# A nanobody against the tRNA-binding domain of methionine–tRNA ligase

The starting design is a 121-residue nanobody that lies across strands of the tRNA-binding domain of *Staphylococcus aureus* methionine–tRNA ligase.

Target: DFDKVEIKAATIIDAEHVKKSDKLLKIQVDLDSEQRQIVSGIAKFYTPDDIIGKKVAVVTNLKPAKLMGQKSEGMILSAEKDGVLTLVSLPSAIPNGAVIK

Starting nanobody: QVQLQESGGGLVQPGGSLRLSCAASGFTFSDYIMSWVRQAPGEGREWVSTIKHNGGKTYYADSVEGRFTIARDNVKNTLYLLMDSLKSDDTAVYYCARWPRFDSDDKKPYWGQGTQVTVSS

A model of the two together, with the target as the first chain:
């Protein structure tokens, strides 16, 4: 089923904490053809200031979800081991919307 | 009706400086984060810089950090980009961008017409 997962490059253009949550960030990403709001559980590892401007890998074909009442239209990929988490990032030269295979 | 109008572009020599302006109307300017993006010929749009609502926080692409300064005047509804130490790689059309707010049904970003910056010796 990996061939059914759509992953695209996007730039984080805004981020903020979700009210009443110490784990969630609300994130706006630019996919070139569209913008999406994504809610991600990375607030214990990143502040909004840490991630604005980063080019990241986004799963774009998930069913929308709500987390703490906030709409989330995708998933930003991360890697985690031994209490260390990092976002899967891409070089700035890759255009937003580029397909990751 | 949202309107964004960029100005201040032109032809400069490498090492030169320019100040871009973007006049905004048709919306409450102070409610939105604003960005500059640019597009070189034959390339996709590249994010340059973002400034938060009150101007207290600014963010820059690595390629321009230390050379460009984003600023806003919420009284005059104007966004600025001060560009110093310009290089040929900075040649592009520069667009002022207003992004959708969080939790908005309107997912459409708004762009101005763009202003051409050409850095040539």
């Amino acid at each position: 089923d990996f061939d059914k997962v759509e992953i695209k490059a996007a730039t984080i253009i805004d981020a903020e904490h979700v009210k009443k949550s110490d784990k969630l960030l609300k994130i706006q990403v630019d996919l070139d053809s569209e913008q999406r709001q994504i809610v991600s559980g990375i607030a214990k590892f990143y502040t909004p200031d840490d991630i604005i401007g980063k080019k990241v890998a986004v799963v774009t074909n998930l069913k929308p979800a709500k987390l703490m009442g906030q709409k989330s239209e995708g998933m930003i990929l991360s890697a985690e081991k031994d209490g260390v988490l990092t976002l899967v990032s891409l070089p700035s030269a890759i255009p937003n919307g580029a397909v990751i295979k | 009706q949202v309107q964004l109008q960029e100005s201040g572009g032109g032809l400069v020599q490498p090492g030169g400086s320019l100040r871009l302006s973007c006049a905004a109307s048709g919306f409450t300017f102070s409610d939105y984060i604003m960005s500059w993006v640019r597009q070189a010929p034959g390339e996709g749009r590249e994010w340059v810089s973002t400034i938060k609502h009150n101007g207290g926080k600014t963010y820059y692409a690595d390629s321009v950090e230390g050379r460009f300064t984003i600023a806003r005047d919420n009284v005059k509804n104007t966004l600025y980009l001060l560009m110093d130490s310009l290089k040929s790689d900075d040649t592009a059309v520069y667009y002022c961008a207003r992004w959708p707010r969080f939790d908005s049904d309107d997912k459409k970003p708004y762009w101005g017409q763009g202003t051409q910056v050409t850095v040539s010796s």

Numbering is sequential along each chain, not by antibody convention. In the binder's CDR3, Trp99 and Phe102 rest on the target's strands. CDR1 meets target Asp14, CDR2 reaches target Asp14 and Asp49, and framework Trp47 covers target Thr11 and Gly53.

All structures and outcomes here are model predictions, not experimental results. Each candidate adds swaps to the reference, the best design so far, and they carry forward only if it becomes the new reference.

## 1. Y59M + F102Y

Q: Binder Tyr59 touches target Ile52 and hydrogen-bonds to Asp49. Binder Phe102 nestles among target residues 14–16, 26–28 and Gln37. Does Y59M + F102Y make a stronger binder or a weaker one?

A: A weaker one, by prediction. Tyr102 adds hydrogen bonds to target Asp14 and Ala15, while Met59 loses the one to target Asp49. That loss, or the cost of burying a hydroxyl, may outweigh the gains.

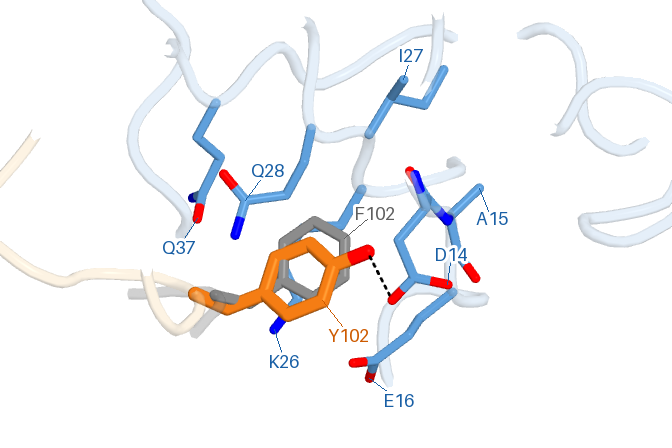
F102Y, with the old side chain gray, the new one orange, and target residues including Asp14, Ala15 and Lys26 blue. Throughout, dashed lines are the polar contacts of just the one model drawn; the discussion ignores those that don't recur across predictions.

## 2. K57R + D103T

Q: Binder Lys57 forms a salt bridge with target Asp49. Binder Asp103 pairs with target Lys26 and hydrogen-bonds to Gln37. Would K57R + D103T mature affinity?

A: No, predicted affinity erodes. Arg57 keeps its salt bridge, but Thr103 makes no lasting contact, so it is the likelier cause.

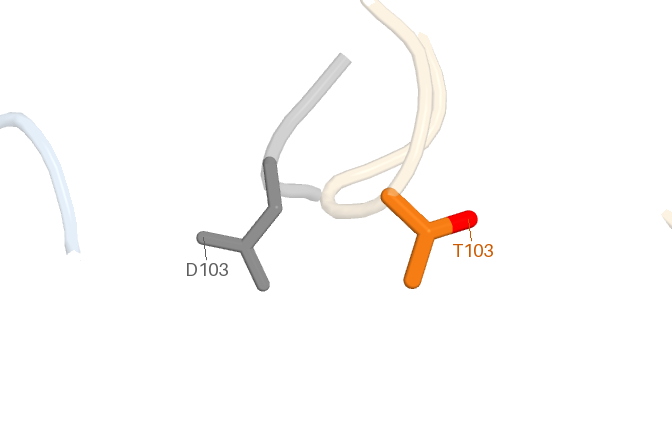
D103T, with the old binder laid onto the new pose and no target residue near enough to draw.

## 3. F29V + I33T

Q: In CDR1, Phe29 has no lasting contact, and Ile33 leans on target Asp14. Is F29V + I33T better, worse or the same for binding?

A: Slightly better in the model, and it becomes the reference. Val29 stays off the interface, while Thr33 adds a hydrogen bond to target Asp14. A hydroxyl plausibly suits that carboxylate better than a hydrocarbon does.

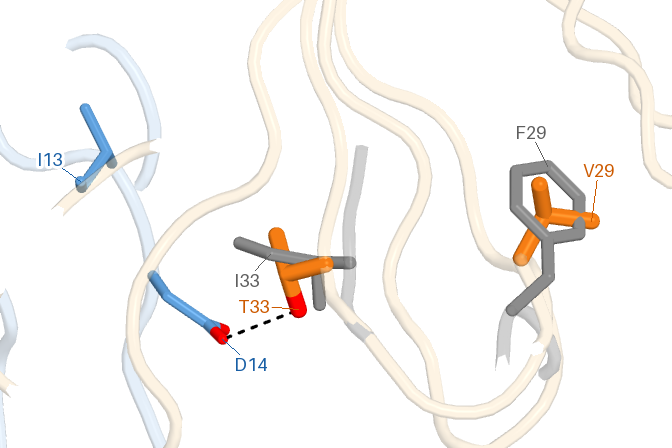
I33T and F29V, with target Ile13 and Asp14.

## 4. R101H + F102M

Q: In CDR3, Arg101 grazes target Gln28, and Phe102 fills the patch between target Ala15 and Ile27. How does R101H + F102M change affinity?

A: It is predicted to lower it. His101 remains marginal, and Met102 keeps most of the packing but misses target Gln37. The binder backbone also loses hydrogen bonds to target Gln28 and Gln37, suggesting a less well seated loop.

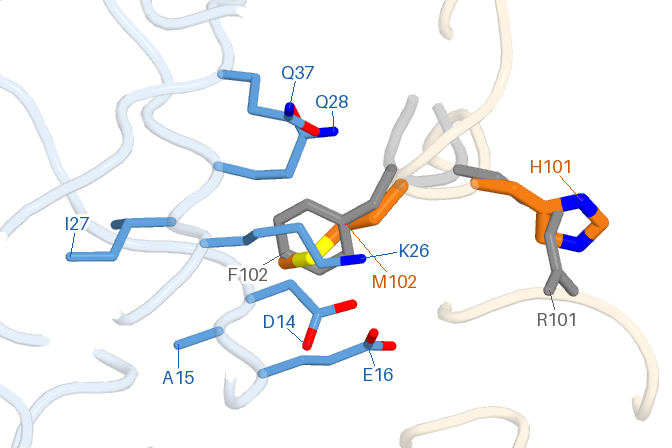
F102M and R101H, with target residues including Lys26, Gln28 and Gln37.

## 5. T33K + T50W

Q: Binder Thr33 hydrogen-bonds to target Asp14, and CDR2's Thr50 just brushes target Ile13. Following T33K + T50W, how does binding compare with the reference?

A: It is predicted to be far worse. Lys33 gains a salt bridge to target Asp14 and a hydrogen bond to Gln28. Trp50 lies against target Ile52 and Gly53, and binder Trp47 leaves Gly53 for target Ile13 and Asp30. The bulky new ring may disturb the fit.

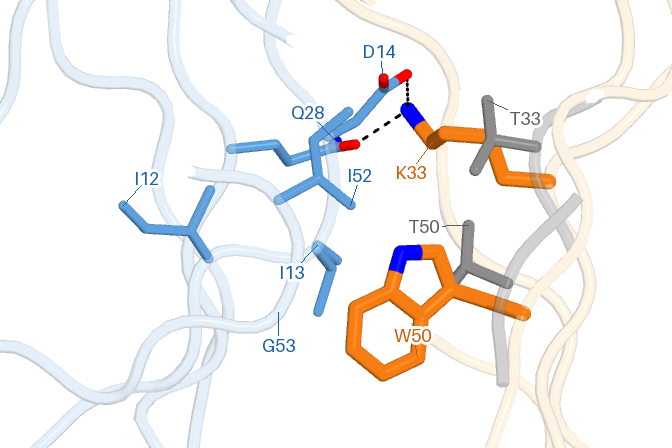
T33K and T50W, with target residues including Asp14, Gln28, Ile52 and Gly53.

## 6. R101K + D103G

Q: Binder Arg101 skims target Gln28, while binder Asp103 holds target Lys26 and Gln37. Can R101K + D103G be regarded as beneficial?

A: No, predicted binding is about the same. Lys101 stays peripheral. Gly103 gives up the salt bridge but keeps the backbone hydrogen bond to target Gln37, and binder His53 gains one to target Glu16. The acidic side chain appears dispensable.

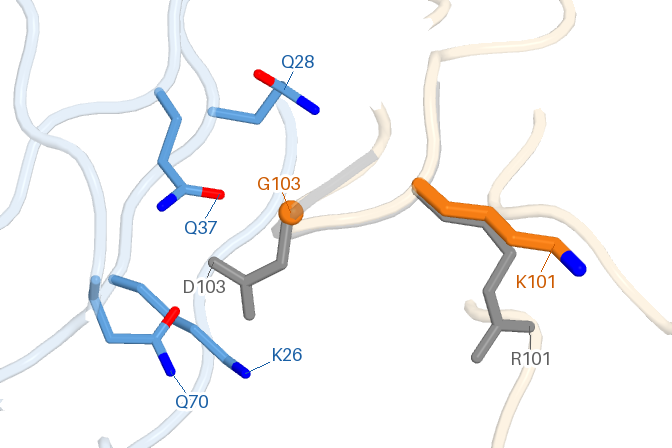
D103G and R101K, with target Lys26, Gln28, Gln37 and Gln70.

## 7. K52R + K107R

Q: Binder Lys52 pairs with target Asp14 and hydrogen-bonds to the Ala15 backbone. Binder Lys107 pairs with target Glu73 but lies near Lys71. Does K52R + K107R give a stronger binder or a weaker one?

A: A slightly stronger one by prediction, and it becomes the reference. Arg52 drops the backbone bond but bridges target Asp14 and Glu16. Arg107 moves to hydrogen-bond with target Gln28. Broader charge pairing and escape from a like charge could both help.

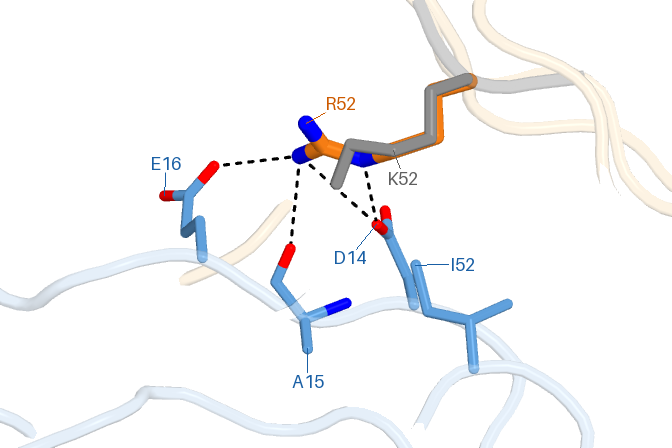
K52R, with target Asp14, Ala15, Glu16 and Ile52.

## 8. W99K + F102R

Q: Binder Trp99 covers target Ile13 and Asp30, and binder Phe102 sits between target Ala15 and Ile27. Would W99K + F102R mature affinity?

A: No, predicted affinity falls sharply. The binder cannot be placed reliably, so its contacts are unknown. Replacing both aromatic rings with charges probably removes central packing.

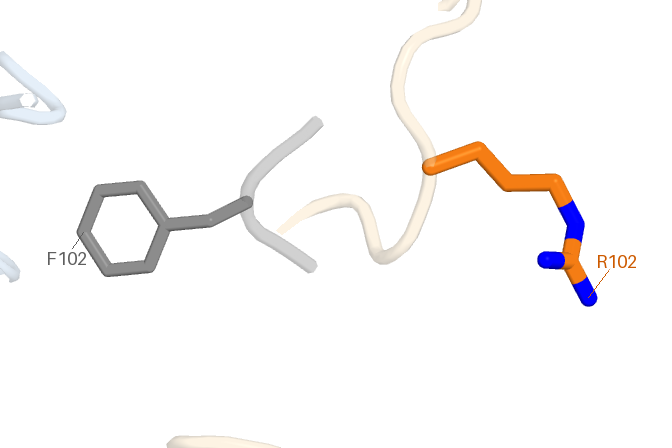
F102R, with the old binder laid onto the new pose and no target residue within drawing range.

## 9. R52K + N54D

Q: In CDR2, Arg52 bridges target Asp14 and Glu16, while Asn54 has no persistent partner. Is R52K + N54D better, worse or the same?

A: About the same in predicted binding. Lys52 keeps target Asp14 and trades Glu16 for the Ala15 backbone. Asp54 sits near the like-charged target Glu16. The regained backbone bond may offset the poorer charge match.

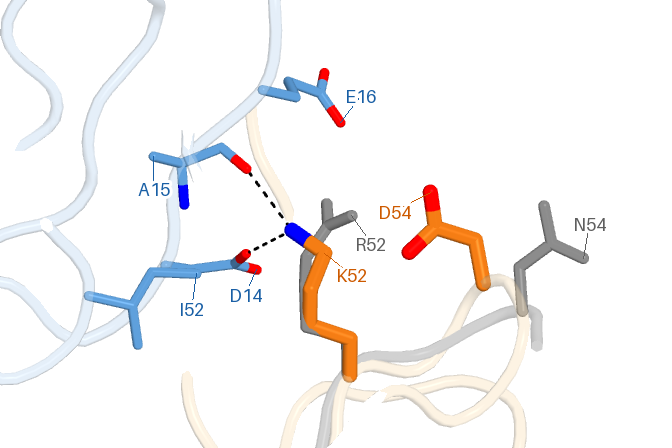
R52K and N54D, with target Asp14, Ala15, Glu16 and Ile52.

## 10. F102L + D103S

Q: Binder Phe102 occupies the patch around target Ala15 and Ile27, and binder Asp103 engages target Lys26 and Gln37. How does F102L + D103S change affinity?

A: It is predicted to raise it, making this the reference. Leu102 touches the same residues as the ring did. Ser103 hydrogen-bonds to target Lys26 and Gln70 and keeps its backbone bond to Gln37. Binder His53 gains a bond to target Glu16, while binder Pro100 loses one to target Gln28. The smaller pair may fit more comfortably.

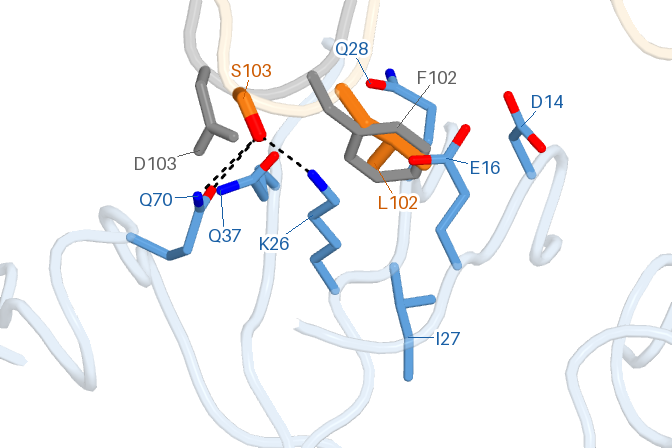
F102L and D103S, with target residues including Lys26, Ile27, Gln37 and Gln70.

## 11. S35I + S103N

Q: CDR1's Ser35 scarcely reaches target Ile13, and binder Ser103 bonds to target Lys26, Gln37 and Gln70. After S35I + S103N, how does binding compare?

A: It is modelled as far worse. Ile35 remains marginal. Asn103 bonds to target Gln37 and Gln70 but not Lys26, and binder Leu102 and Arg107 lose target Gln37 and Gln28 respectively. Extra bulk at either position may shift CDR3.

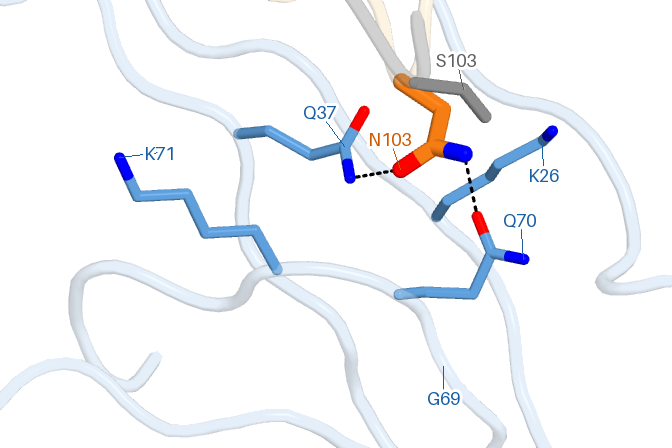
S103N, with target residues including Lys26, Gln37 and Gln70.

## 12. T50I + P109T

Q: Binder Thr50 grazes target Ile13, and CDR3's Pro109 rests on target Gln35. Is T50I + P109T beneficial?

A: No, it makes little predicted difference. Ile50 settles against target Ile13 and Thr109 hydrogen-bonds to target Gln35, while binder Tyr59 loses packing against target Asp49. Both positions seem to tolerate modest changes.

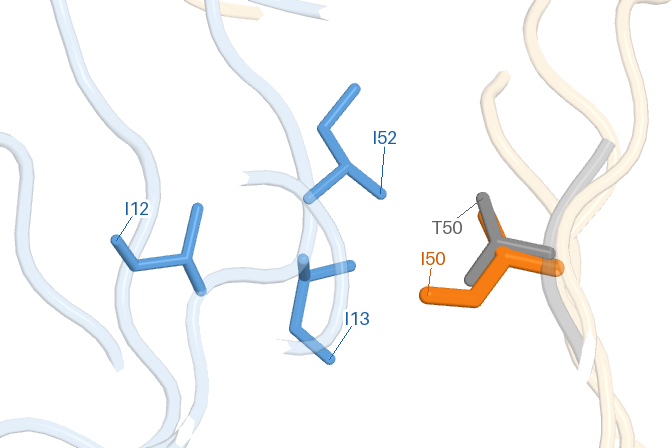
T50I, with target Ile12, Ile13 and Ile52.

## 13. T50Y + R107L

Q: Binder Thr50 lightly touches target Ile13, and binder Arg107 hydrogen-bonds to target Gln28. Does T50Y + R107L make a stronger binder or a weaker one?

A: A far weaker one by prediction, with no trustworthy placement from which to read contacts. A ring at 50 may crowd the interface, and leucine's side chain cannot replace arginine's hydrogen bond.

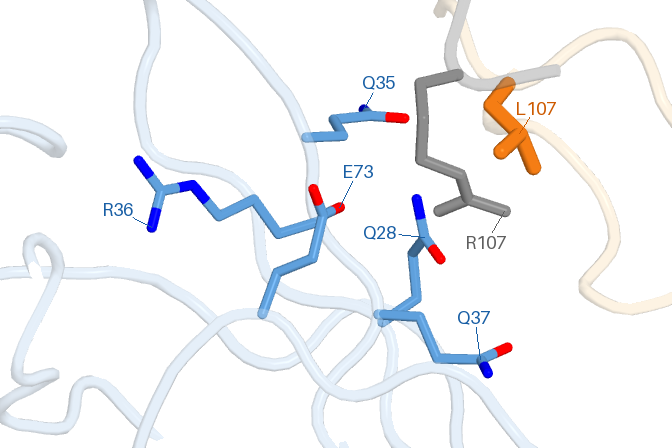
R107L, with target residues including Gln28, Gln35 and Glu73.

## 14. L102F + R107K

Q: Binder Leu102 fills the patch around target Ala15 and Ile27, and binder Arg107 bonds to target Gln28. Would L102F + R107K, restoring both starting residues, mature affinity?

A: No, computed affinity drops steeply. Phe102 touches the same residues, while Lys107 leaves target Gln28 and approaches Lys71. Binder His53 and Ser103 lose their bonds to target Glu16 and Lys26. Repulsion may contribute, but earlier references carry both residues, and the contacts do not fully explain so large a fall.

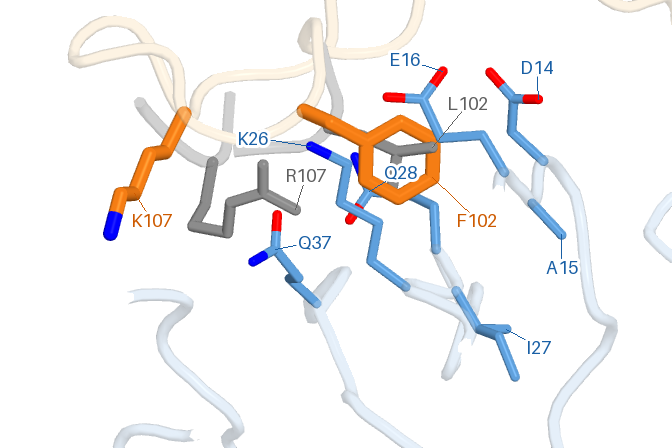
L102F and R107K, with target residues including Glu16, Lys26 and Gln28.

## 15. P100N + S103L

Q: Binder Pro100 brushes target Gln28 and Gln35, and binder Ser103 bonds to target Lys26, Gln37 and Gln70. Is P100N + S103L better, worse or the same?

A: Far worse in predicted binding. Asn100 gains a backbone bond to target Gln35, but Leu103 loses serine's hydrogen bonds and only skims target Gln70. Binder Leu102 slips off target Asp14 and Ala15. A bulky nonpolar group probably suits the polar site at 103 poorly.

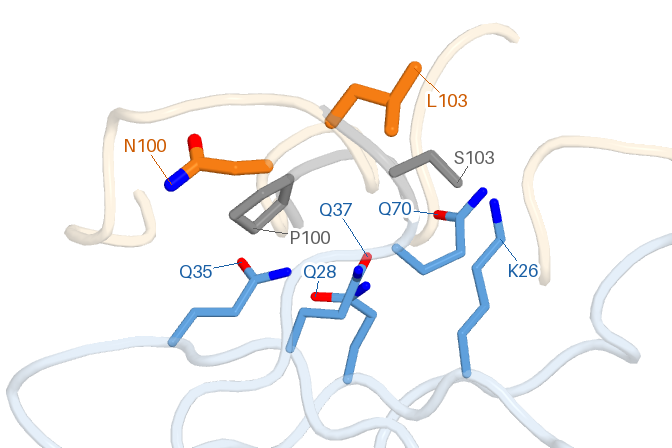
S103L and P100N, with target residues including Lys26, Gln35, Gln37 and Gln70.

## The final design

Candidate 10 is the best overall, carrying F29V + I33T + K52R + F102L + D103S + K107R. It is predicted to bind far better than the start, with a confidently modelled interface.

Final nanobody: QVQLQESGGGLVQPGGSLRLSCAASGFTVSDYTMSWVRQAPGEGREWVSTIRHNGGKTYYADSVEGRFTIARDNVKNTLYLLMDSLKSDDTAVYYCARWPRLSSDDRKPYWGQGTQVTVSS

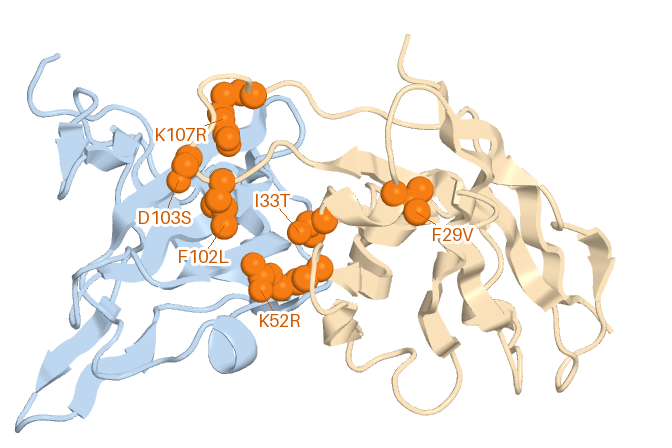
The final complex, with the target pale blue, the binder pale orange, and side chains that differ from the start as orange spheres.

## What this target wants

Because swaps come in pairs, single-position preferences are inferences.

The predictions favor hydrophobic CDR3 anchors: Trp99 over target Ile13, and Leu102 between target Ala15 and Ile27. Beside them, they favor a small polar Ser103 that bonds to target Lys26, Gln37 and Gln70.

They also favor hydrogen-bond donors and positive charge opposite the target's acids. Binder Thr33, Arg52 and His53 face target Asp14 and Glu16, while binder Lys57 and Tyr59 face target Asp49. Binder Arg107 reaches target Gln28, and framework Trp47 adds packing.

The predictions disfavor designs with large rings at binder position 50, charges at 99 and 102, tyrosine or methionine at 102, or threonine, asparagine or leucine at 103. New contacts alone do not ensure better predicted binding, especially when neighboring ones are lost.